# Side-chain recognition between a minibinder and GrpE

The target was the nucleotide exchange factor GrpE from Candidatus Tagabacteria.

Target sequence: MEEKEIKKQEGAPLLNPNNELLTEWAEKILYPEFEAMENKIAELKEKLQEKDKQLRYSLETWTYLAHEIDSALSRANSRIYAMMNEIGKE

Starting binder sequence: SLKILREGQEILKDFREFPNEALRAAAEELLEAIADDDPDDDEVEAILKNMKKIGKESIDIIGNIVDATIAAAKN

Here is the predicted structure of the unmutated complex.
């Protein structure tokens, strides 16, 4: 009994030349499932965009901080080289 | 002396690994927070603030190392 109904719900277009069964299947089973999948896809796309935004901000923050630290190290090393030159002349 | 200045450069070179490791650990924590199905915006911001604190403290430490190195070399 349940197998008949499932077979109709899975219905290949040519299982029954009566288009009423295919139309009822589409309206009550297929289209609601397709709409639910579209809604889930839209929800996942929004979540992905938010995560991408957070990742971009994090990368920009990390890149800026790494650059600032490297600049501080470069300036510190330059001060040491300048002092080495002064000692070498004296 | 020149020996003291070279020792300071070595300390600065070795120190570079510390902020890189600390920032990497914070970035890994951030990735875990973002990967959550329902990320907490306050947690994400707190991690970013900690990264900025690590950066500021690292720059201050670098300045202190070079200042101390130069002062020691003059004596």
């Amino acid at each position: 009994m349940e197998e008949k109904e499932i077979k109709k719900q899975e219905g290949a277009p040519l299982l029954n030349p009566n288009n009423e069964l295919l139309t009822e299947w589409a309206e009550k089973i297929l289209y609601p499932e397709f709409e639910a999948m579209e809604n889930k896809i839209a929800e996942l796309k929004e979540k992905l965009q938010e995560k991408d935004k957070q990742l971009r901000y994090s990368l920009e923050t990390w890149t800026y901080l790494a650059h600032e630290i490297d600049s501080a190290l470069s300036r510190a090393n330059s001060r040491i080289y300048a002092m080495m030159n002064e000692i070498g002349k004296e | 002396s020149l020996k003291i200045l070279r020792e300071g450069q070595e300390i600065l070179k070795d120190f570079r690994e510390f902020p890189n490791e600390a920032l990497r650990a914070a970035a890994e924590e951030l990735l875990e927070a973002i990967a959550d199905d329902d990320p907490d915006d306050d947690e994400v911001e707190a991690i970013l603030k900690n990264m900025k604190k690590i950066g500021k403290e690292s720059i201050d430490i670098i300045g202190n190392i070079v200042d101390a190195t130069i002062a020691a070399a003059k004596n």

All structures and binding effects described here are model predictions, and none is an experimental finding.

## The middle of the target helix

It would seem that the binder substitutions D37->E, K52->H and G55->A left predicted affinity higher than in the starting design. K52 had hydrogen-bonded to target Y57 and lain against T61, whereas H52 rested on target L65. The methyl group of A55 settled against target L65 and I69, which glycine had only grazed, and E37 made no lasting contact. Better cover of this nonpolar patch may explain the gain. This candidate became the reference, the design on which further substitutions were made and judged.

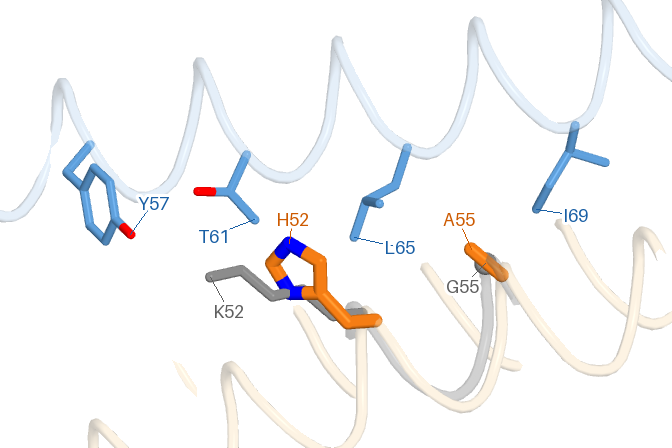
K52->H and G55->A beside target Y57, T61, L65 and I69, with old side chains gray, new ones orange and target residues blue. In every panel, a dashed line is a polar contact in that particular model; the text counts only contacts that most of the models share.

Here G8->V, I34->T and S58->V lowered predicted binding sharply. The more polar T34 moved its backbone hydrogen bond from target K51 to Q54, while V8 and V58 kept their predecessors' contacts. Elsewhere, contacts were gained and lost, with binder L48 leaving target T61. Three new β-branched residues, which suit helices poorly, may have disturbed the fit. The reference was kept.

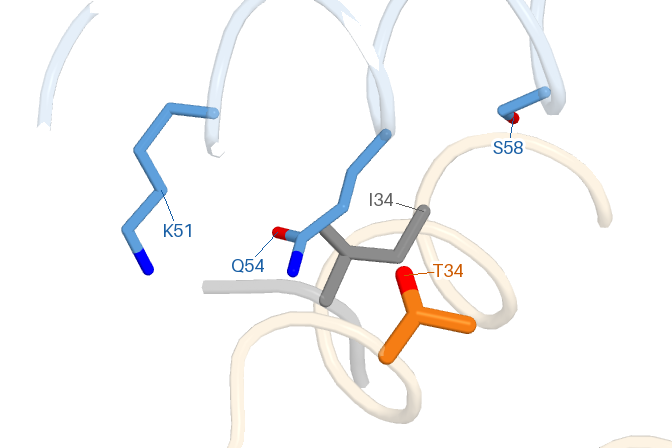
I34->T with target K51, Q54 and S58.

## Along the nonpolar face

Once L5->I, R24->Y and I70->V were in the sequence, predicted affinity was far lower. In the reference, L5 lay among target I80, M83 and M84, R24 against target W62, and I70 against target R79. The candidate had no reliable bound structure, so the loss could not be traced to any one site.

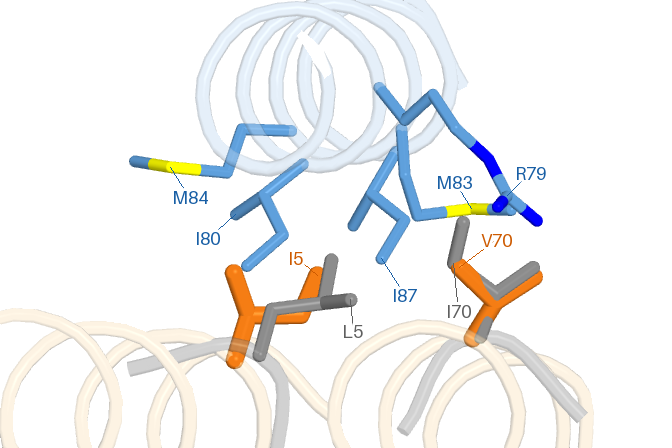
L5->I and I70->V near target R79, I80, M83, M84 and I87.

The set L2->K, R6->Y, L12->V and L23->I was flagged as probably much looser than the reference in the model, and could not be placed with confidence. Lysine brought charge to a position facing target M84 and I87, where R6 had also touched M84. The other substitutions reshaped leucines that had met target L73 and A76 (L12) and target W62, L65 and A66 (L23). Any of these could have spoiled the packing.

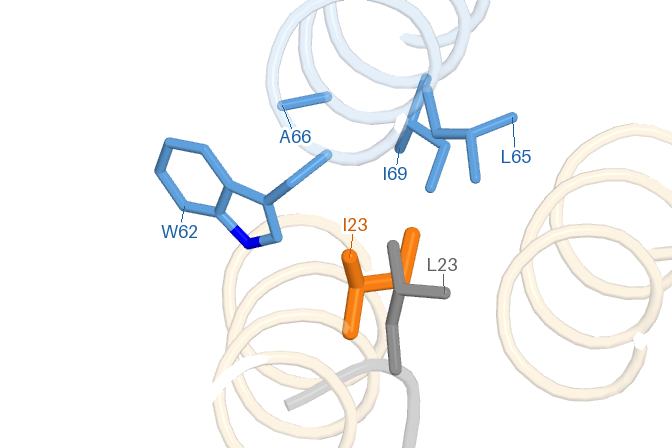
L23->I with target W62, L65, A66 and I69.

In essence, Q9->E, L23->A, A55->Y and D67->S pushed predicted binding steeply downward, leaving no dependable pose. Alanine removed most of the side chain covering target W62, and tyrosine put a large ring where a methyl had fitted against target L65 and I69. The hydrogen bond from Q9 to target N77 and the salt bridge from D67 to target R79 were also at stake, so no single cause emerged.

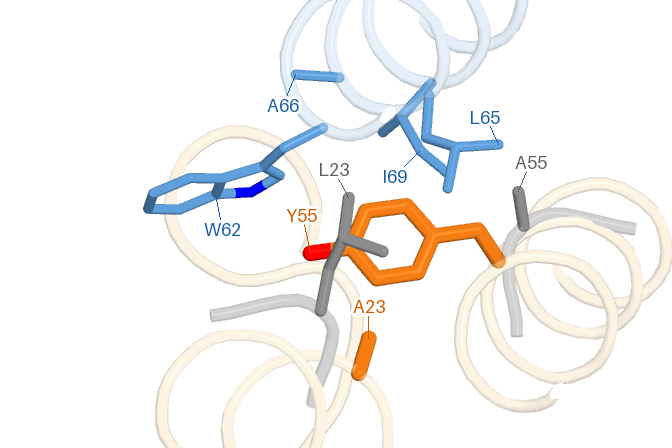
A55->Y and L23->A with target W62, L65, A66 and I69.

It appeared that L2->F, R16->K, M51->F and I59->A left modelled affinity far lower. R16 had formed a salt bridge with target D70, M51 had lain on target W62, and I59 on target E68 and A72. Rigid rings replacing aliphatic chains at positions 2 and 51 might have crowded the interface, but the binding geometry was too uncertain to tell.

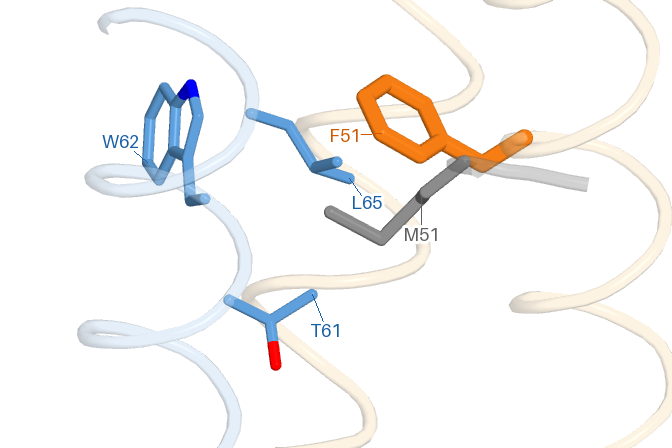
M51->F, laid onto the reference pose, with target T61, W62 and L65.

Here L5->I, R16->Q and A55->G greatly weakened predicted binding, with no trustworthy complex. Glutamine gave up the charge paired with target D70, and glycine removed the methyl facing target L65 and I69. L5->I had now featured in two large losses, suggesting, without isolating the effect, that leucine's shape suited target I80, M83 and M84.

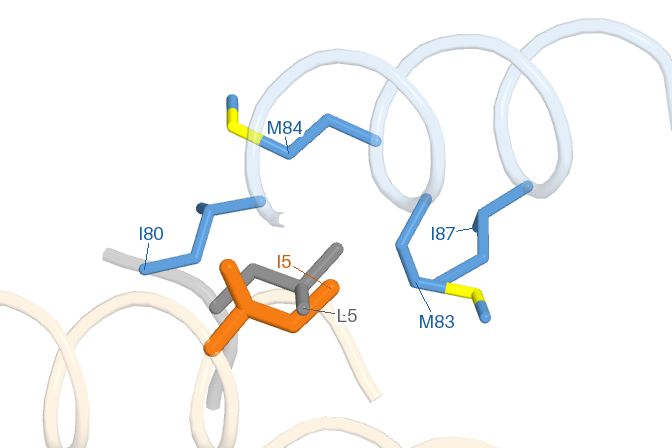
L5->I with target I80, M83, M84 and I87.

With L2->D, D36->H and V66->Y in the sequence, expected affinity fell far below the reference, and no convincing pose remained. Aspartate set a charge against nonpolar target M84 and I87, and tyrosine may have been too large for valine's place beside target A76, R79 and I80. D36 had bonded to target K51 through its backbone, making that substitution harder to interpret.

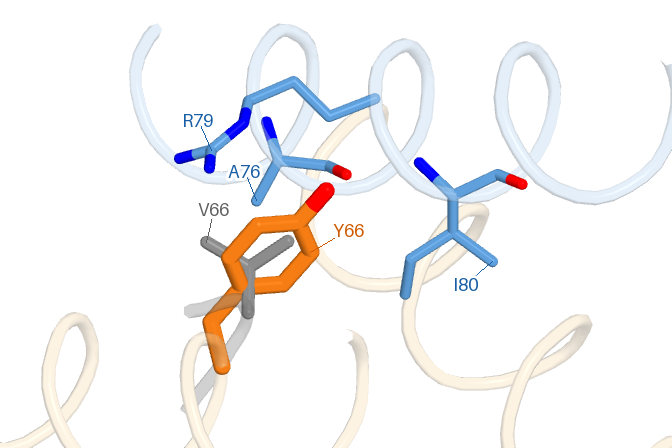
V66->Y, laid onto the reference pose, with target A76, R79 and I80.

## The two ends of the interface

The combination Q9->L, A35->L and V66->A stood out as probably tighter than the reference in the model. L9 gave up glutamine's hydrogen bond to target N77 but packed against N77, I80 and Y81. L35 reached target L55, whereas alanine had only brushed K51. The smaller A66 retained just target A76, and binder T69 now met target I80. Added nonpolar contact at both ends plausibly outweighed the lost bond. This candidate became the reference.

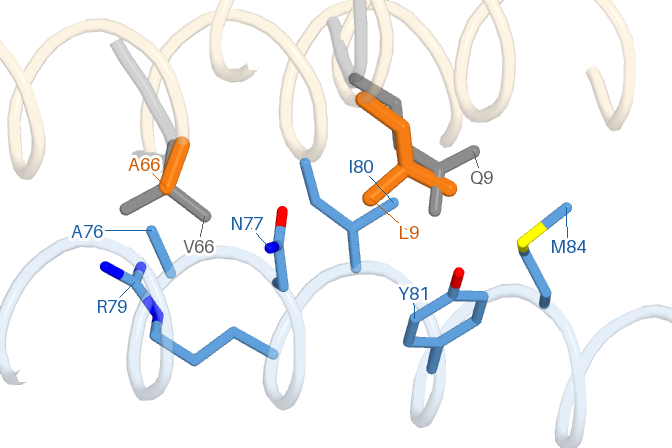
Q9->L and V66->A with target A76, N77, R79, I80, Y81 and M84.

Overall, R24->H, L35->I and D36->T moved predicted binding neither way. H24 stayed on target W62, but I35 only skimmed target L55 and T36 lost the backbone bond to target K51. Binder E37 took up a backbone bond to K51 and binder L31 reached target L59, perhaps compensating. The substitutions were not retained.

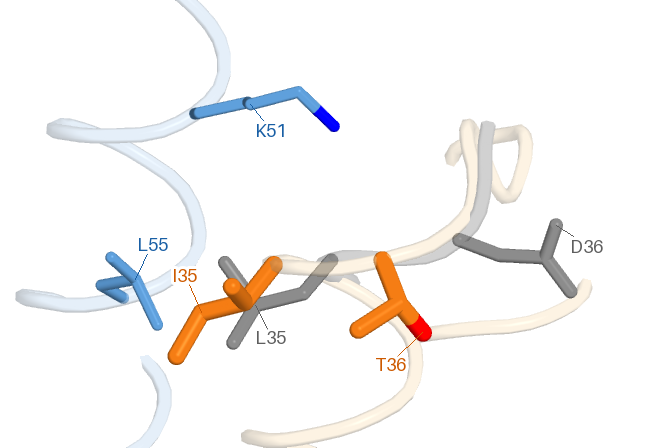
L35->I and D36->T with target K51 and L55.

## Polar partners and their nonpolar neighbors

It would seem that R16->H, P19->A, L31->Q and D41->E left computed affinity higher. H16 replaced the salt bridge to target D70 with a hydrogen bond and stayed against target L73. Q31 lay more closely on target L55 than leucine had, and binder M51 gained target L65. A19 lost proline's contact with target I69, and E41 held no partner. The contacts did not clearly explain the gain, though removing a proline may have steadied the first helix. All four substitutions entered the reference.

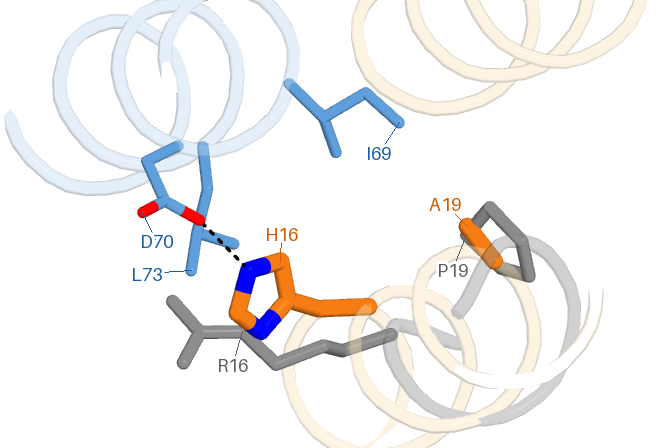
R16->H and P19->A with target I69, D70 and L73.

Here Q31->K, I62->L and D67->S kept predicted binding steady, and the reference stood. K31 drew back from target L55, while L62 added target L73 to its contact with A72. S67 hydrogen-bonded to target R79 in place of the salt bridge, so a neutral partner appeared sufficient in this setting.

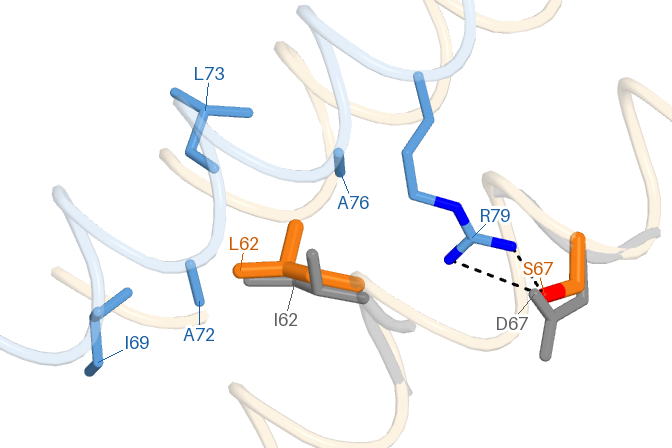
I62->L and D67->S with target I69, A72, L73, A76 and R79.

Once R24->T, D36->S, I59->V and K74->L were in place, predicted affinity was essentially unchanged. T24 still met target W62 and L74 still met target M83, suggesting that neither contact depended on charge. S36 preserved the backbone bond to target K51. The shorter V59 kept target A72 but lost E68 and I69. Nothing was carried forward.

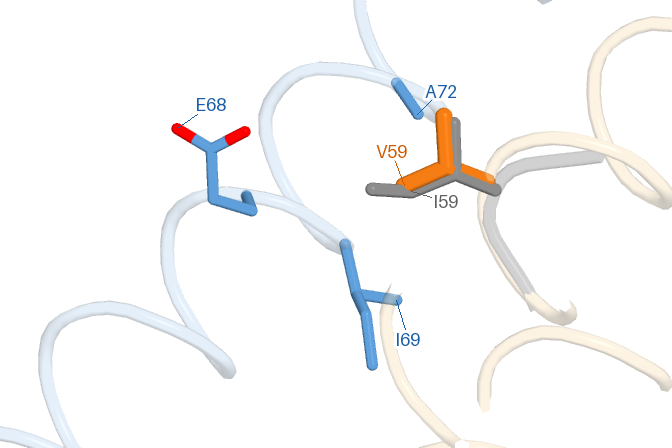
I59->V with target E68, I69 and A72.

## Around target W62 and L55

The set R6->M, R24->P, Q31->T and D67->Y was flagged as probably far looser in the model, with no credible bound arrangement. The original residues had met target M84, W62, L55 and R79, respectively. Since position 24 had accepted histidine and threonine, proline's disruption of the helical backbone was a reasonable suspect, though not an isolated one.

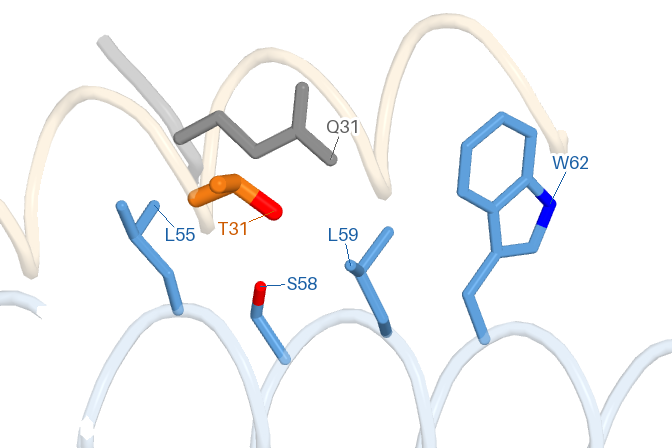
Q31->T, laid onto the reference pose, with target L55, S58, L59 and W62.

On balance, N20->I, R24->T and P39->N pushed predicted binding nowhere. I20 packed against target A66 and I69, T24 hydrogen-bonded to target W62, and N39 to target Q54, where N20 and P39 had made only glancing contacts. These additions brought no evident benefit and were not kept.

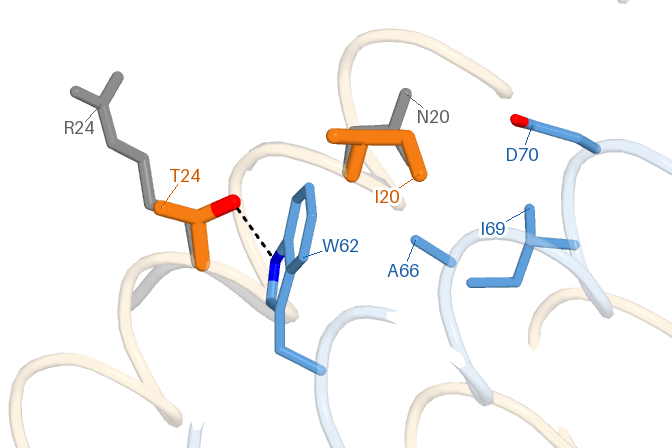
N20->I and R24->T with target W62, A66, I69 and D70.

It appeared that A27->N, D40->P and K49->A left modelled affinity where it was, so the reference remained. N27 touched target W62 as alanine had. Positions 40 and 49 had no stable target contact before or after, which probably explained their tolerance.

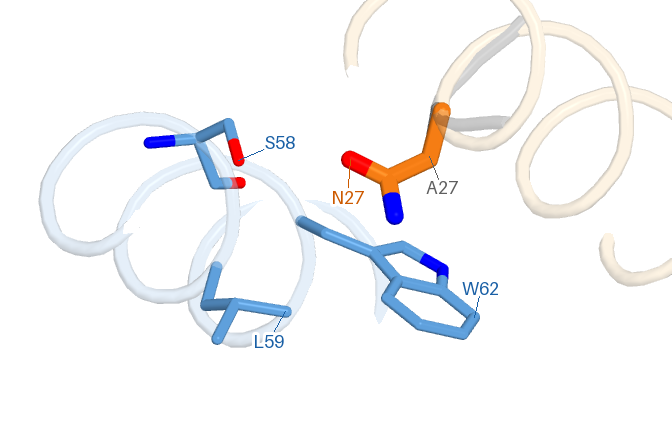
A27->N with target S58, L59 and W62.

Here R24->Q, L35->I and A66->G held predicted binding level and were not adopted. Q24 and I35 maintained the contacts with target W62 and L55. G66 lost target A76, while binder I70 and A73 gained target M83, possibly offsetting it.

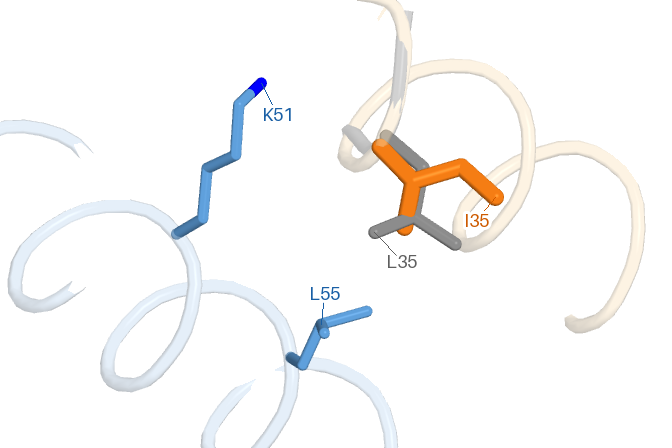
L35->I with target K51 and L55.

With G8->F, R24->I and I34->L in the sequence, expected affinity was lower, and the reference was kept. F8 found no steady partner, and I24 remained on target W62. L34 kept its backbone bond to target K51 and its contact with Q54 but lost L55. Binder L9 also left target M84, and L48 left target T61. Both candidates that replaced I34 had lost ground, but both had also replaced G8, so either position could have been responsible.

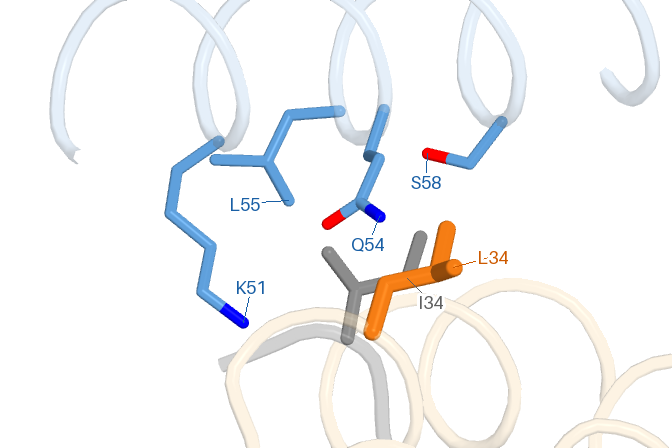
I34->L with target K51, Q54, L55 and S58.

## Beside target A72

The combination R24->T, I59->V and K74->L registered as probably indistinguishable from the reference in predicted binding. Again T24 and L74 preserved the contacts with target W62 and M83, and V59 retained only target A72. The same set with D36->S had fared alike, implying that aspartate and serine served equally at position 36. The reference was unchanged.

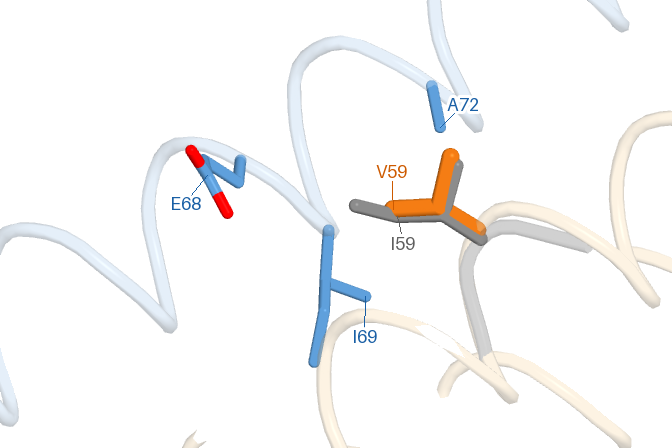
I59->V with target E68, I69 and A72.

## The interface as a whole

The best design was the reference established by R16->H, P19->A, L31->Q and D41->E, which also carried D37->E, K52->H, G55->A, Q9->L, A35->L and V66->A. It was predicted to bind far better than the starting design, with a confidently modelled interface.

Final binder sequence: SLKILREGLEILKDFHEFANEALRAAAEELQEAILDEDPDEDEVEAILKNMHKIAKESIDIIGNIADATIAAAKN

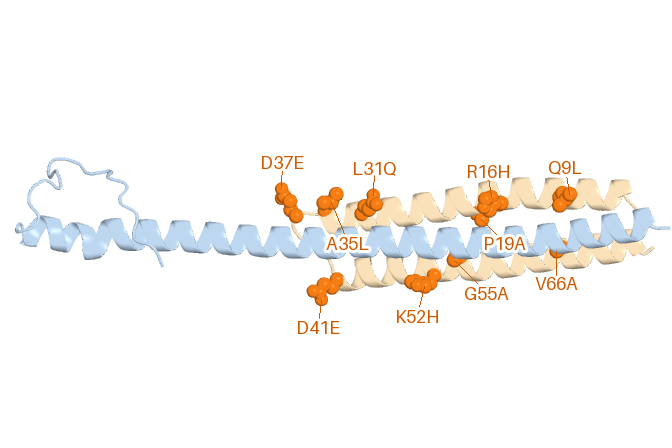
The final complex, with the target pale blue, the binder pale orange and side chains that differ from the start as orange spheres.

The predictions favored two binder helices covering the target's long nonpolar face, although grouped substitutions left individual contributions uncertain. Binder leucines 2, 5 and 9 covered the patch around target I80, Y81, M83, M84 and I87, and L12 met target A76. Binder L23, M51, H52 and A55 covered target W62, L65 and I69, while I34 and the aliphatic residue at 35 met target L55. Small residues suited binder positions 55 (alanine) and 66 (alanine or glycine). Target D70 and R79 accepted hydrogen-bonding partners at binder positions 16 and 67 without requiring salt bridges, and position 24 tolerated several polar side chains.

The predictions disfavored combinations that placed charge at binder position 2, aromatic rings at 2, 51, 55 or 66, or proline at 24, as well as those replacing L5, L23, or G8 and I34 together.